The antibody Fv studied here covers a patch of helices, loops and strand on an antibiotic biosynthesis monooxygenase from Burkholderiaceae, a surface that mixes nonpolar side chains with charged ones.

Target sequence: MKDRFAAVVHLKIKPEKLDRIKALLSDVGDAMSAEKEFVHAWVHHSKDDPTSLVIYEAWSCDIDYFMENLFSKPYRKTYEAEIASALREERNIEVLDYVQSYPGRRES

Starting antibody: VH: EVQLVESGAEVKKPGSSVKVSCKASGYTFNDHPIHWVRQAPGQGLEWMGGIVPPYNYPYYAQKFQGRVTITADESTSTAYMELSSLRSEDTAVYYCARQASFVTPELDVWGQGTTVTVSS VL: QSALTQPASVSGSLGQSVTISCTGTSSEVELLEGVSWYQQHPGKAPNLMIYEDEEASGVSNRFSGSKSGNTASLTISGLQAEDEADYYCSSRLSESNQVFGGGTKLTVL

Predicted structure:
């Protein structure tokens, strides 16, 4: 039974659009964090290129549920309207199947 | 300019399959779902399904579940629709259409249609 | 048959206005979402005219869309001969699935 999935999104953003896209991602991230199926998201940039963002998203639902219930949420509208023209390259999304977790150990 | 160009007309026998292609140009293929809509002679538009290319995730209308396969090839910006076990009732014009965004469902660009004729 | 009901035909005279209705007839489309309107001339592919209440790019503001309850409406004002065509509404059934109405033939008298 699949009860979770993750995705990795690569965004190579035009330098003049970076601040705007980061603001839109923040708005989407804030709204997304209220969804009960949302586990977390980490947003990083390439060490050598601050305009190349990598987003790891983890969800406590399977991809079928996400595509039927969460994919088209209205809070993504402004981001989706602006992202294509803000990119240097077509965005890349890789959907990931869960294998195993290694949570950090607590020390006391 | 944004365009969807479909493959040419097909004449098929009952029981066979047809695969229609839809080549996109003038936009970022992975940012827009592609839908397939057919129209039998003298009839209305009938939604068959679609695909969200970057997720490689197809959707199918229940009527066509099991007979239709929708795929996309991101490297060639081309979507495909394959319909199997053809019957005379499948004679129609098959359109591909682009969805305007992941969030809004309107189909803002259409192919010119592919006529598929099923006869013995 | 379709979850969306449209009149089979409507007619209007040059320069007048007509309204084409689109009504949800099942629980799945009882609250219409993401309504679009398409125009189709004979032998041609459909063209997007309206999404919700916004004209598509290049579409005259003679075309307007509205919704009240489970009925959406396309109003065409200042009818011209080239407006004679078939018109289809569509609605979202789910985030991924869509449905079309049965279509309305507009005749310009």
């Amino acid at each position: 039974m699949k009860d979770r999935f993750a995705a990795v999104v690569h965004l190579k953003i035009k330098p003049e659009k970076l601040d705007r896209i980061k603001a839109l991602l923040s708005d989407v991230g804030d709204a997304m964090s209220a969804e009960k199926e949302f586990v977390h998201a980490w947003v990083h940039h390439s060490k050598d290129d601050p305009t190349s963002l990598v987003i790891y998203e983890a969800w406590s639902c399977d991809i079928d549920y996400f595509m039927e219930n969460l994919f088209s949420k209205p809070y993504r509208k402004t981001y989706e309207a602006e992202i294509a023209s803000a990119l240097r390259e077509e965005r890349n999304i890789e959907v990931l199947d869960y294998v195993q977790s290694y949570p950090g150990r607590r020390e006391s | 300019e944004v365009q969807l160009v479909e493959s040419g007309a097909e004449v098929k026998k009952p029981g066979s399959s047809v695969k229609v292609s839809c080549k996109a140009s003038g936009y970022t293929f992975n940012d827009h779902p592609i839908h397939w809509v057919r129209q039998a002679p003298g009839q209305g538009l009938e939604w068959m399904g679609g695909i969200v290319p970057p997720y490689n995730y197809p959707y199918y209308a229940q009527k066509f579940q099991g007979r239709v396969t929708i795929t996309a090839d991101e490297s060639t910006s081309t979507a495909y629709m394959e319909l199997s076990s053809l019957r005379s009732e499948d004679t129609a014009v098959y359109y591909c259409a682009r969805q305007a965004s992941f969030v809004t469902p309107e189909l803002d660009v259409w192919g010119q249609g592919t006529t598929v004729t099923v006869s013995s | 048959q379709s979850a969306l009901t449209q009149p089979a035909s409507v007619s209007g005279s040059l320069g007048q206005s007509v309204t084409i209705s689109c009504t949800g007839t099942s629980s799945e489309v009882e609250l219409l979402e993401g309504v679009s309107w398409y125009q189709q001339h004979p032998g041609k592919a459909p063209n997007l005219m309206i999404y919700e209440d916004e004209e598509a790019s290049g579409v005259s503001n003679r075309f307007s869309g509205s919704k009240s309850g489970n009925t959406a409406s396309l109003t065409i004002s200042g009818l011209q001969a080239e407006d004679e065509a078939d018109y289809y509404c569509s609605s979202r059934l789910s985030e991924s699935n869509q449905v079309f109405g049965g279509g309305t033939k507009l005749t310009v008298l």

All structures and outcomes below are computed, and none has been checked by experiment. Numbering runs sequentially along each chain. Antibody residues are marked heavy or light, and all others belong to the target. Each mutant is made from the best design so far, the incumbent, and compared with it.

Problem: Heavy Val103, in CDR-H3, rests against target Arg76, Lys77 and Glu80. What happens with serine in place of this valine?

Solution: Predicted affinity decreases sharply, and the antibody has no reliable modelled position. These charged target residues also have hydrocarbon stems, which probably need a nonpolar partner.

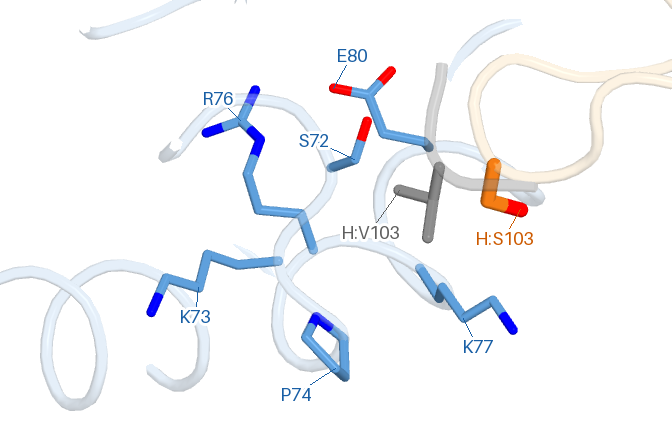
Serine in place of heavy Val103 near target Arg76, Lys77 and Glu80, with the old side chain gray, the new one orange and target residues blue. Here and below, any dashes link polar atoms that lie close in one sampled model; some don't hold up in repeat predictions, and the text doesn't count them.

Problem: Heavy Tyr57, in CDR-H2, lies against target Ile63, Asp64 and Met67 and hydrogen bonds to Asp64. How does threonine fare in its place?

Solution: The mutant is a far poorer predicted binder, and its placement is uncertain. Threonine has a hydroxyl too, but is presumably too short to cover this helix as the ring does.

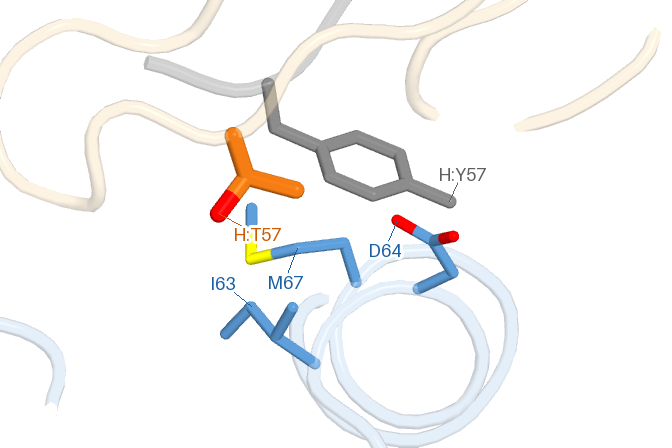
Threonine in place of heavy Tyr57, with target Ile63, Asp64 and Met67.

Problem: Light Ser96, in CDR-L3, hydrogen bonds to target Glu68. What does lysine in its place do?

Solution: Predicted affinity is essentially unchanged, so serine stays. Lysine forms a salt bridge with Glu68, touches Met67 and hydrogen bonds to its backbone. The cost of desolvating and ordering a long, charged side chain may cancel those gains.

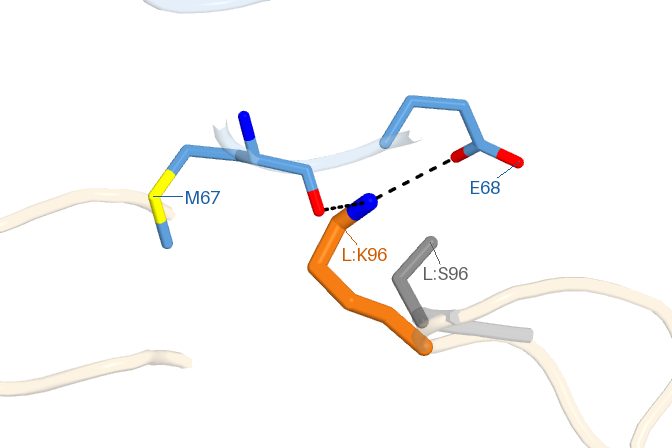
Lysine in place of light Ser96, with target Met67 and Glu68.

Problem: Heavy Pro54, in CDR-H2, touches Ile93 on a target strand. What follows from leucine in place of the proline?

Solution: Predicted affinity increases greatly, and this mutant becomes the incumbent. Leucine keeps Ile93 and also reaches Arg91. The extra buried surface seems to outweigh the packing and hydrogen bond that heavy Asn30 loses with target Glu90.

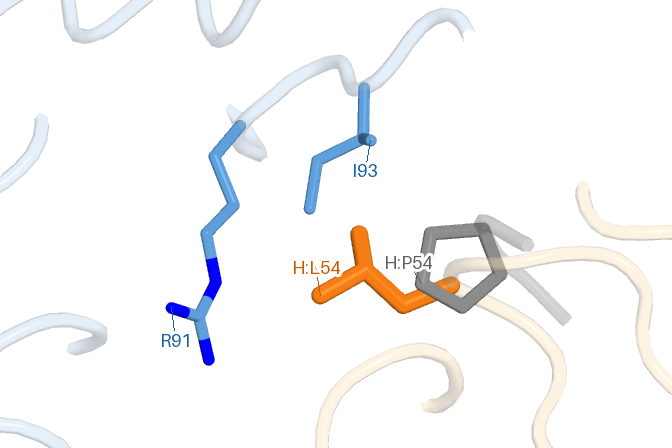
Leucine in place of heavy Pro54, with target Arg91 and Ile93.

Problem: Heavy Asp31, in CDR-H1, forms a salt bridge with target Arg91. What is the effect of tyrosine in its place?

Solution: The swap is predicted to destabilize the complex severely, leaving no trustworthy arrangement to inspect. Loss of the charge pair is a likely cause, though the ring's bulk may contribute.

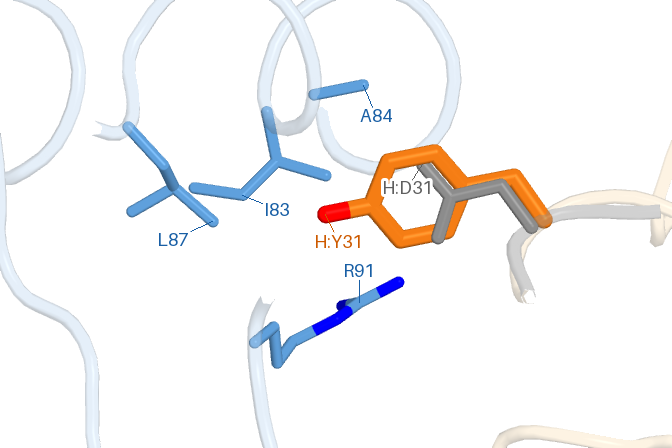
Tyrosine in place of heavy Asp31, with target Ile83, Ala84, Leu87 and Arg91.

Problem: Heavy Tyr55, in CDR-H2, sits among target Phe66, Met67, Phe71 and Ile93. What about arginine in place of this tyrosine?

Solution: The mutant underperforms badly in silico and cannot be placed with confidence. Its surroundings are hydrophobic, so the swap probably trades good aromatic packing for a poorly compensated charge.

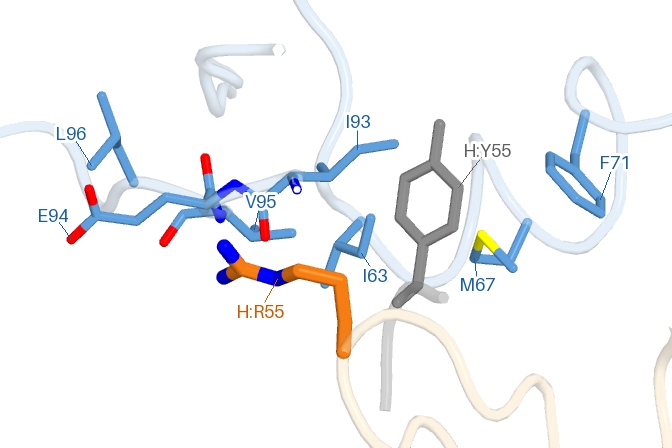
Arginine in place of heavy Tyr55, laid onto the incumbent's pose, with target Met67, Phe71, Ile93 and Val95.

Problem: Heavy Val52, also in CDR-H2, touches target Met67 and Phe71. How does the complex respond to tyrosine in its place?

Solution: Predicted affinity decreases steeply. Tyrosine meets the same residues, but light Glu95 loses its hydrogen bonds to the backbone of target Phe71 and Ser72. The larger ring may crowd this loop away from the light chain.

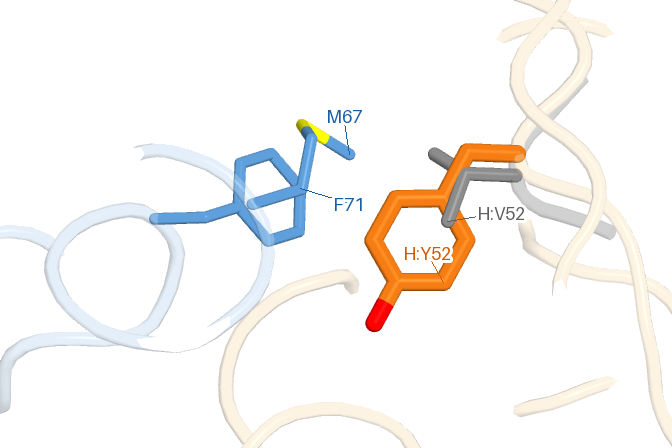
Tyrosine in place of heavy Val52, with target Met67 and Phe71.

Problem: Light Ser96 still hydrogen bonds to target Glu68. What does tyrosine in place of this serine bring?

Solution: It gives a poorer predicted binder. The ring leaves Glu68, lies against Met67 and Phe71 and hydrogen bonds to Ser72, while heavy Asn30 gains a backbone bond to Glu90. However, heavy Val52 loses Phe71, and light Glu95 loses its bonds to the Phe71 and Ser72 backbone. The ring appears to compete with its neighbours for space.

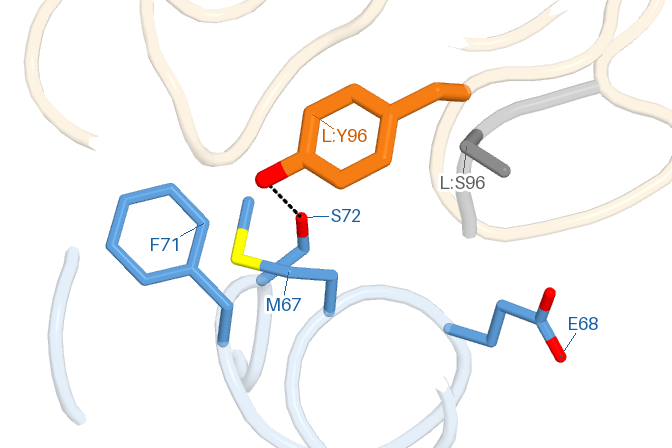
Tyrosine in place of light Ser96, with target Met67, Glu68, Phe71 and Ser72.

Problem: And with asparagine in place of light Ser96, the partner of target Glu68?

Solution: The mutant performs about equally in silico, and the incumbent stands. Asparagine only grazes Met67 and Glu68, and light Glu95 loses its bond to the Phe71 backbone. This suggests that serine's hydrogen bond contributes little.

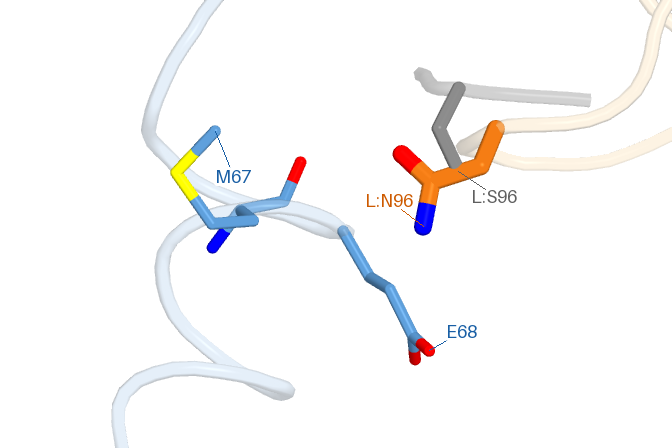
Asparagine in place of light Ser96, with target Met67 and Glu68.

Problem: Heavy Tyr57 covers target Ile63, Asp64 and Met67, with a hydrogen bond to Asp64. How does phenylalanine in its place compare?

Solution: Predicted affinity decreases. The ring keeps the same neighbours but the hydrogen bond is gone, which implies that the hydroxyl matters in its own right.

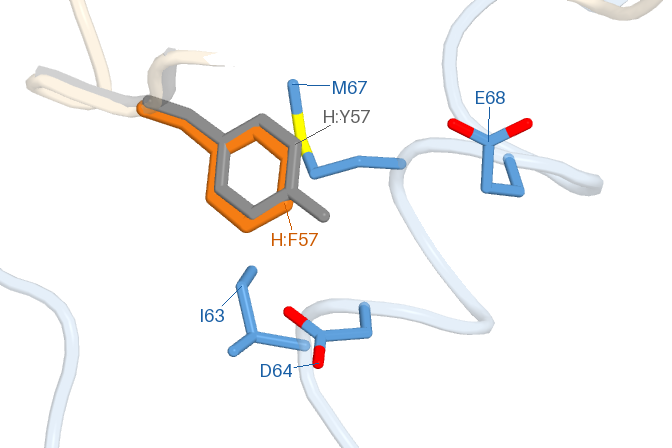
Phenylalanine in place of heavy Tyr57, with target Ile63, Asp64, Met67 and Glu68.

Problem: Suppose we put arginine in place of heavy Tyr57, facing the same acidic Asp64 of the target. What then?

Solution: The swap is predicted to destabilize the complex greatly. Arginine does form a salt bridge with Asp64 and touches Ile63 and Met67, but a flexible, charged chain is apparently no substitute for a rigid ring here.

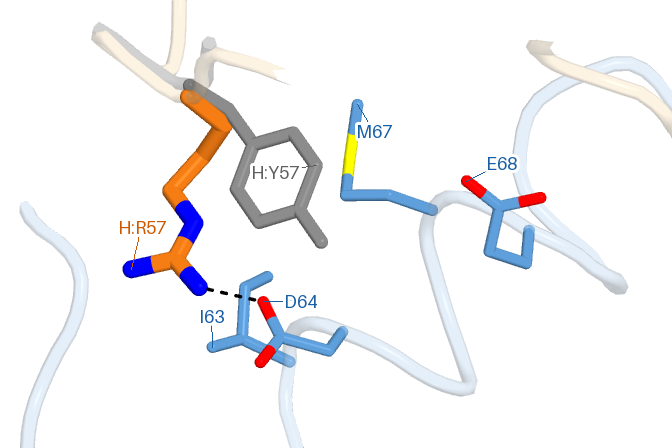
Arginine in place of heavy Tyr57, with target Ile63, Asp64, Met67 and Glu68.

Problem: Heavy Phe102, in CDR-H3, contacts target Phe71 and Glu80, and its backbone hydrogen bonds to Ser72. What comes of glutamate in its place?

Solution: A much poorer predicted binder results. Glutamate still touches Phe71 and Glu80 and gains a salt bridge with Arg91, but the Ser72 bond disappears. Repulsion from nearby Glu80 and the loss of aromatic packing probably overwhelm the new charge pair.

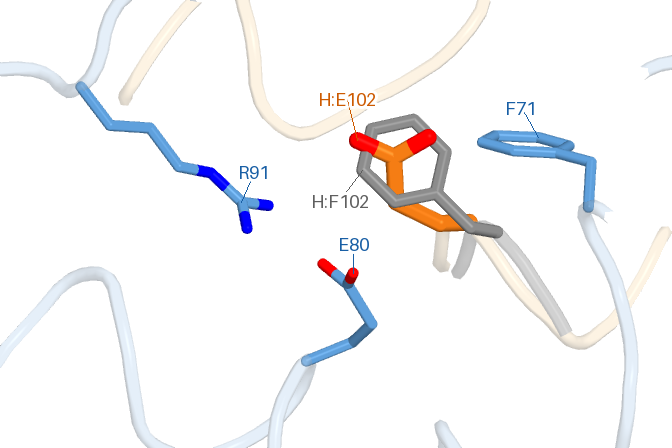
Glutamate in place of heavy Phe102, with target Phe71, Glu80 and Arg91.

Problem: What should we expect from serine in place of heavy Tyr57, whose side chain spans target Ile63, Asp64 and Met67?

Solution: In silico, this mutant underperforms by a wide margin. Serine reaches only Met67, and light Glu95 exchanges its bonds to the Phe71 and Ser72 backbone for a backbone bond with Glu68. Uncovering the helix is the likeliest cost.

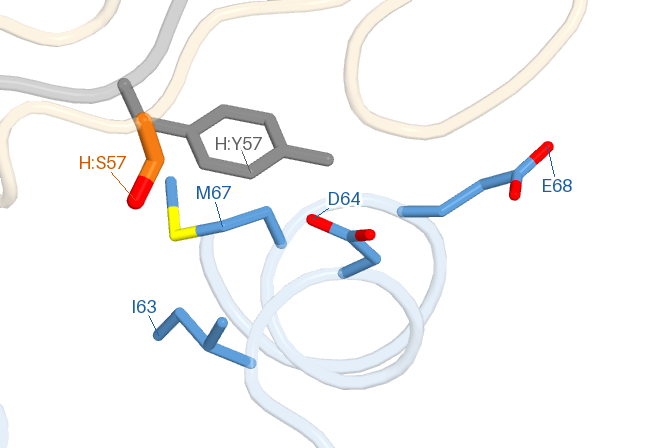
Serine in place of heavy Tyr57, with target Ile63, Asp64, Met67 and Glu68.

Problem: Light Glu95, in CDR-L3, touches target Glu68, Asn69 and Ser72 and hydrogen bonds to the backbone of Leu70, Phe71 and Ser72. How does threonine do in its place?

Solution: It outperforms the incumbent in silico and is carried forward alongside heavy Leu54. Threonine contacts Glu68 and Ser72 and hydrogen bonds to the Glu68 backbone. The contacts alone do not explain the gain, but removing a negative charge beside Glu68 may help.

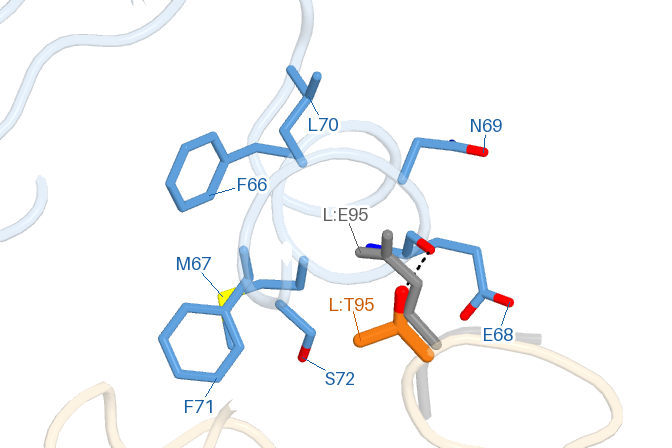
Threonine in place of light Glu95, with target Glu68, Asn69, Leu70, Phe71 and Ser72.

Problem: Heavy Val103 now rests against target Arg76 and Lys77. What changes with phenylalanine in place of the valine?

Solution: The swap is predicted to stabilize the complex, giving a new incumbent. The ring keeps those neighbours and adds Ser72 and Glu80. Elsewhere, heavy Asn30 and light Thr95 gain backbone hydrogen bonds to Glu90 and Glu68 respectively, while heavy Val52 loses Phe71. Broader nonpolar coverage is a plausible reason, and fits the serine result here.

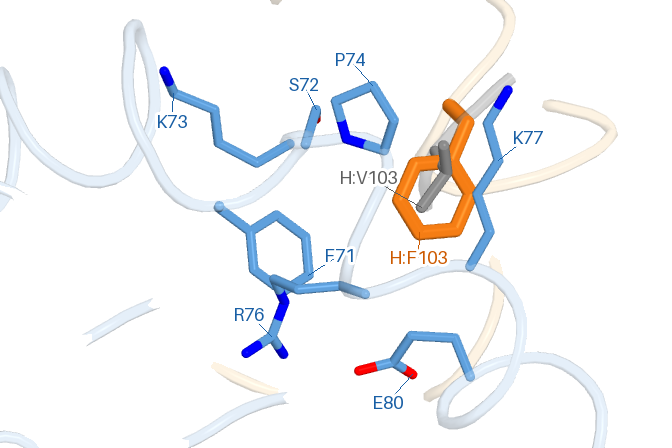
Phenylalanine in place of heavy Val103, with target Ser72, Arg76, Lys77 and Glu80.

Problem: In this incumbent, heavy Tyr57 retains its contacts with target Ile63, Asp64 and Met67. What does lysine in its place do?

Solution: Predicted affinity decreases, so tyrosine stays. Lysine forms a salt bridge with Asp64 but gives up the packing, again suggesting that charge pairing cannot replace the ring.

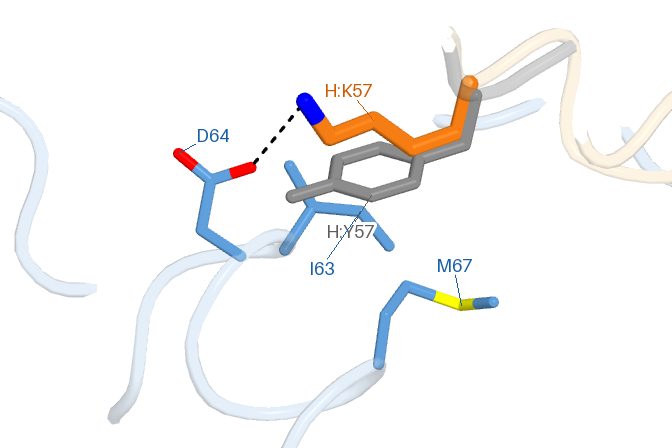
Lysine in place of heavy Tyr57, with target Ile63, Asp64 and Met67.

The best design of the series has leucine in place of heavy Pro54, phenylalanine in place of heavy Val103 and threonine in place of light Glu95. It is a far better predicted binder than the start, with a confidently modelled interface.

Final antibody: VH: EVQLVESGAEVKKPGSSVKVSCKASGYTFNDHPIHWVRQAPGQGLEWMGGIVPLYNYPYYAQKFQGRVTITADESTSTAYMELSSLRSEDTAVYYCARQASFFTPELDVWGQGTTVTVSS VL: QSALTQPASVSGSLGQSVTISCTGTSSEVELLEGVSWYQQHPGKAPNLMIYEDEEASGVSNRFSGSKSGNTASLTISGLQAEDEADYYCSSRLSTSNQVFGGGTKLTVL

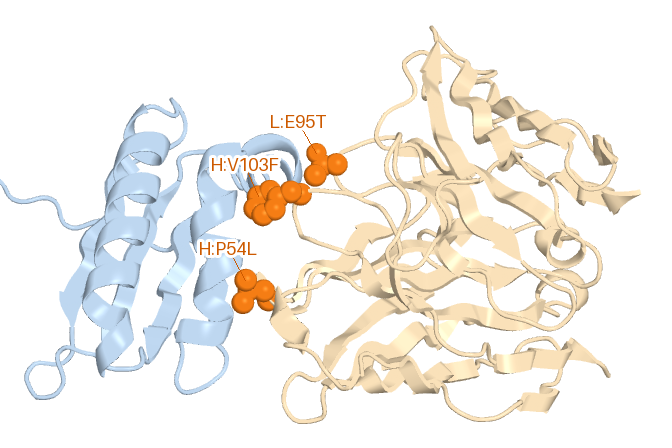
The whole final complex, with the target pale blue, the antibody pale orange and side chains that differ from the start as orange spheres.

What, then, does this target want? The predictions favor a CDR-H2 fitted closely to the nonpolar patch around target Met67, Phe71 and Ile93, with compact heavy Val52, aliphatic heavy Leu54 and aromatic heavy Tyr55. Heavy Tyr57 appears to need both its ring and its hydroxyl. In CDR-H3, they favor aromatic rings at heavy 102 and 103, even against a charged helix. Heavy Asp31 is best kept opposite target Arg91, neutral threonine suits light 95 beside target Glu68, and light 96 accepts serine, asparagine or lysine.

The predictions argue against a bulky ring at heavy 31, heavy 52 or light 96, and against small polar residues at heavy 57 or 103. They also disfavor exchanging an interface aromatic for a charged side chain, even when a new salt bridge forms.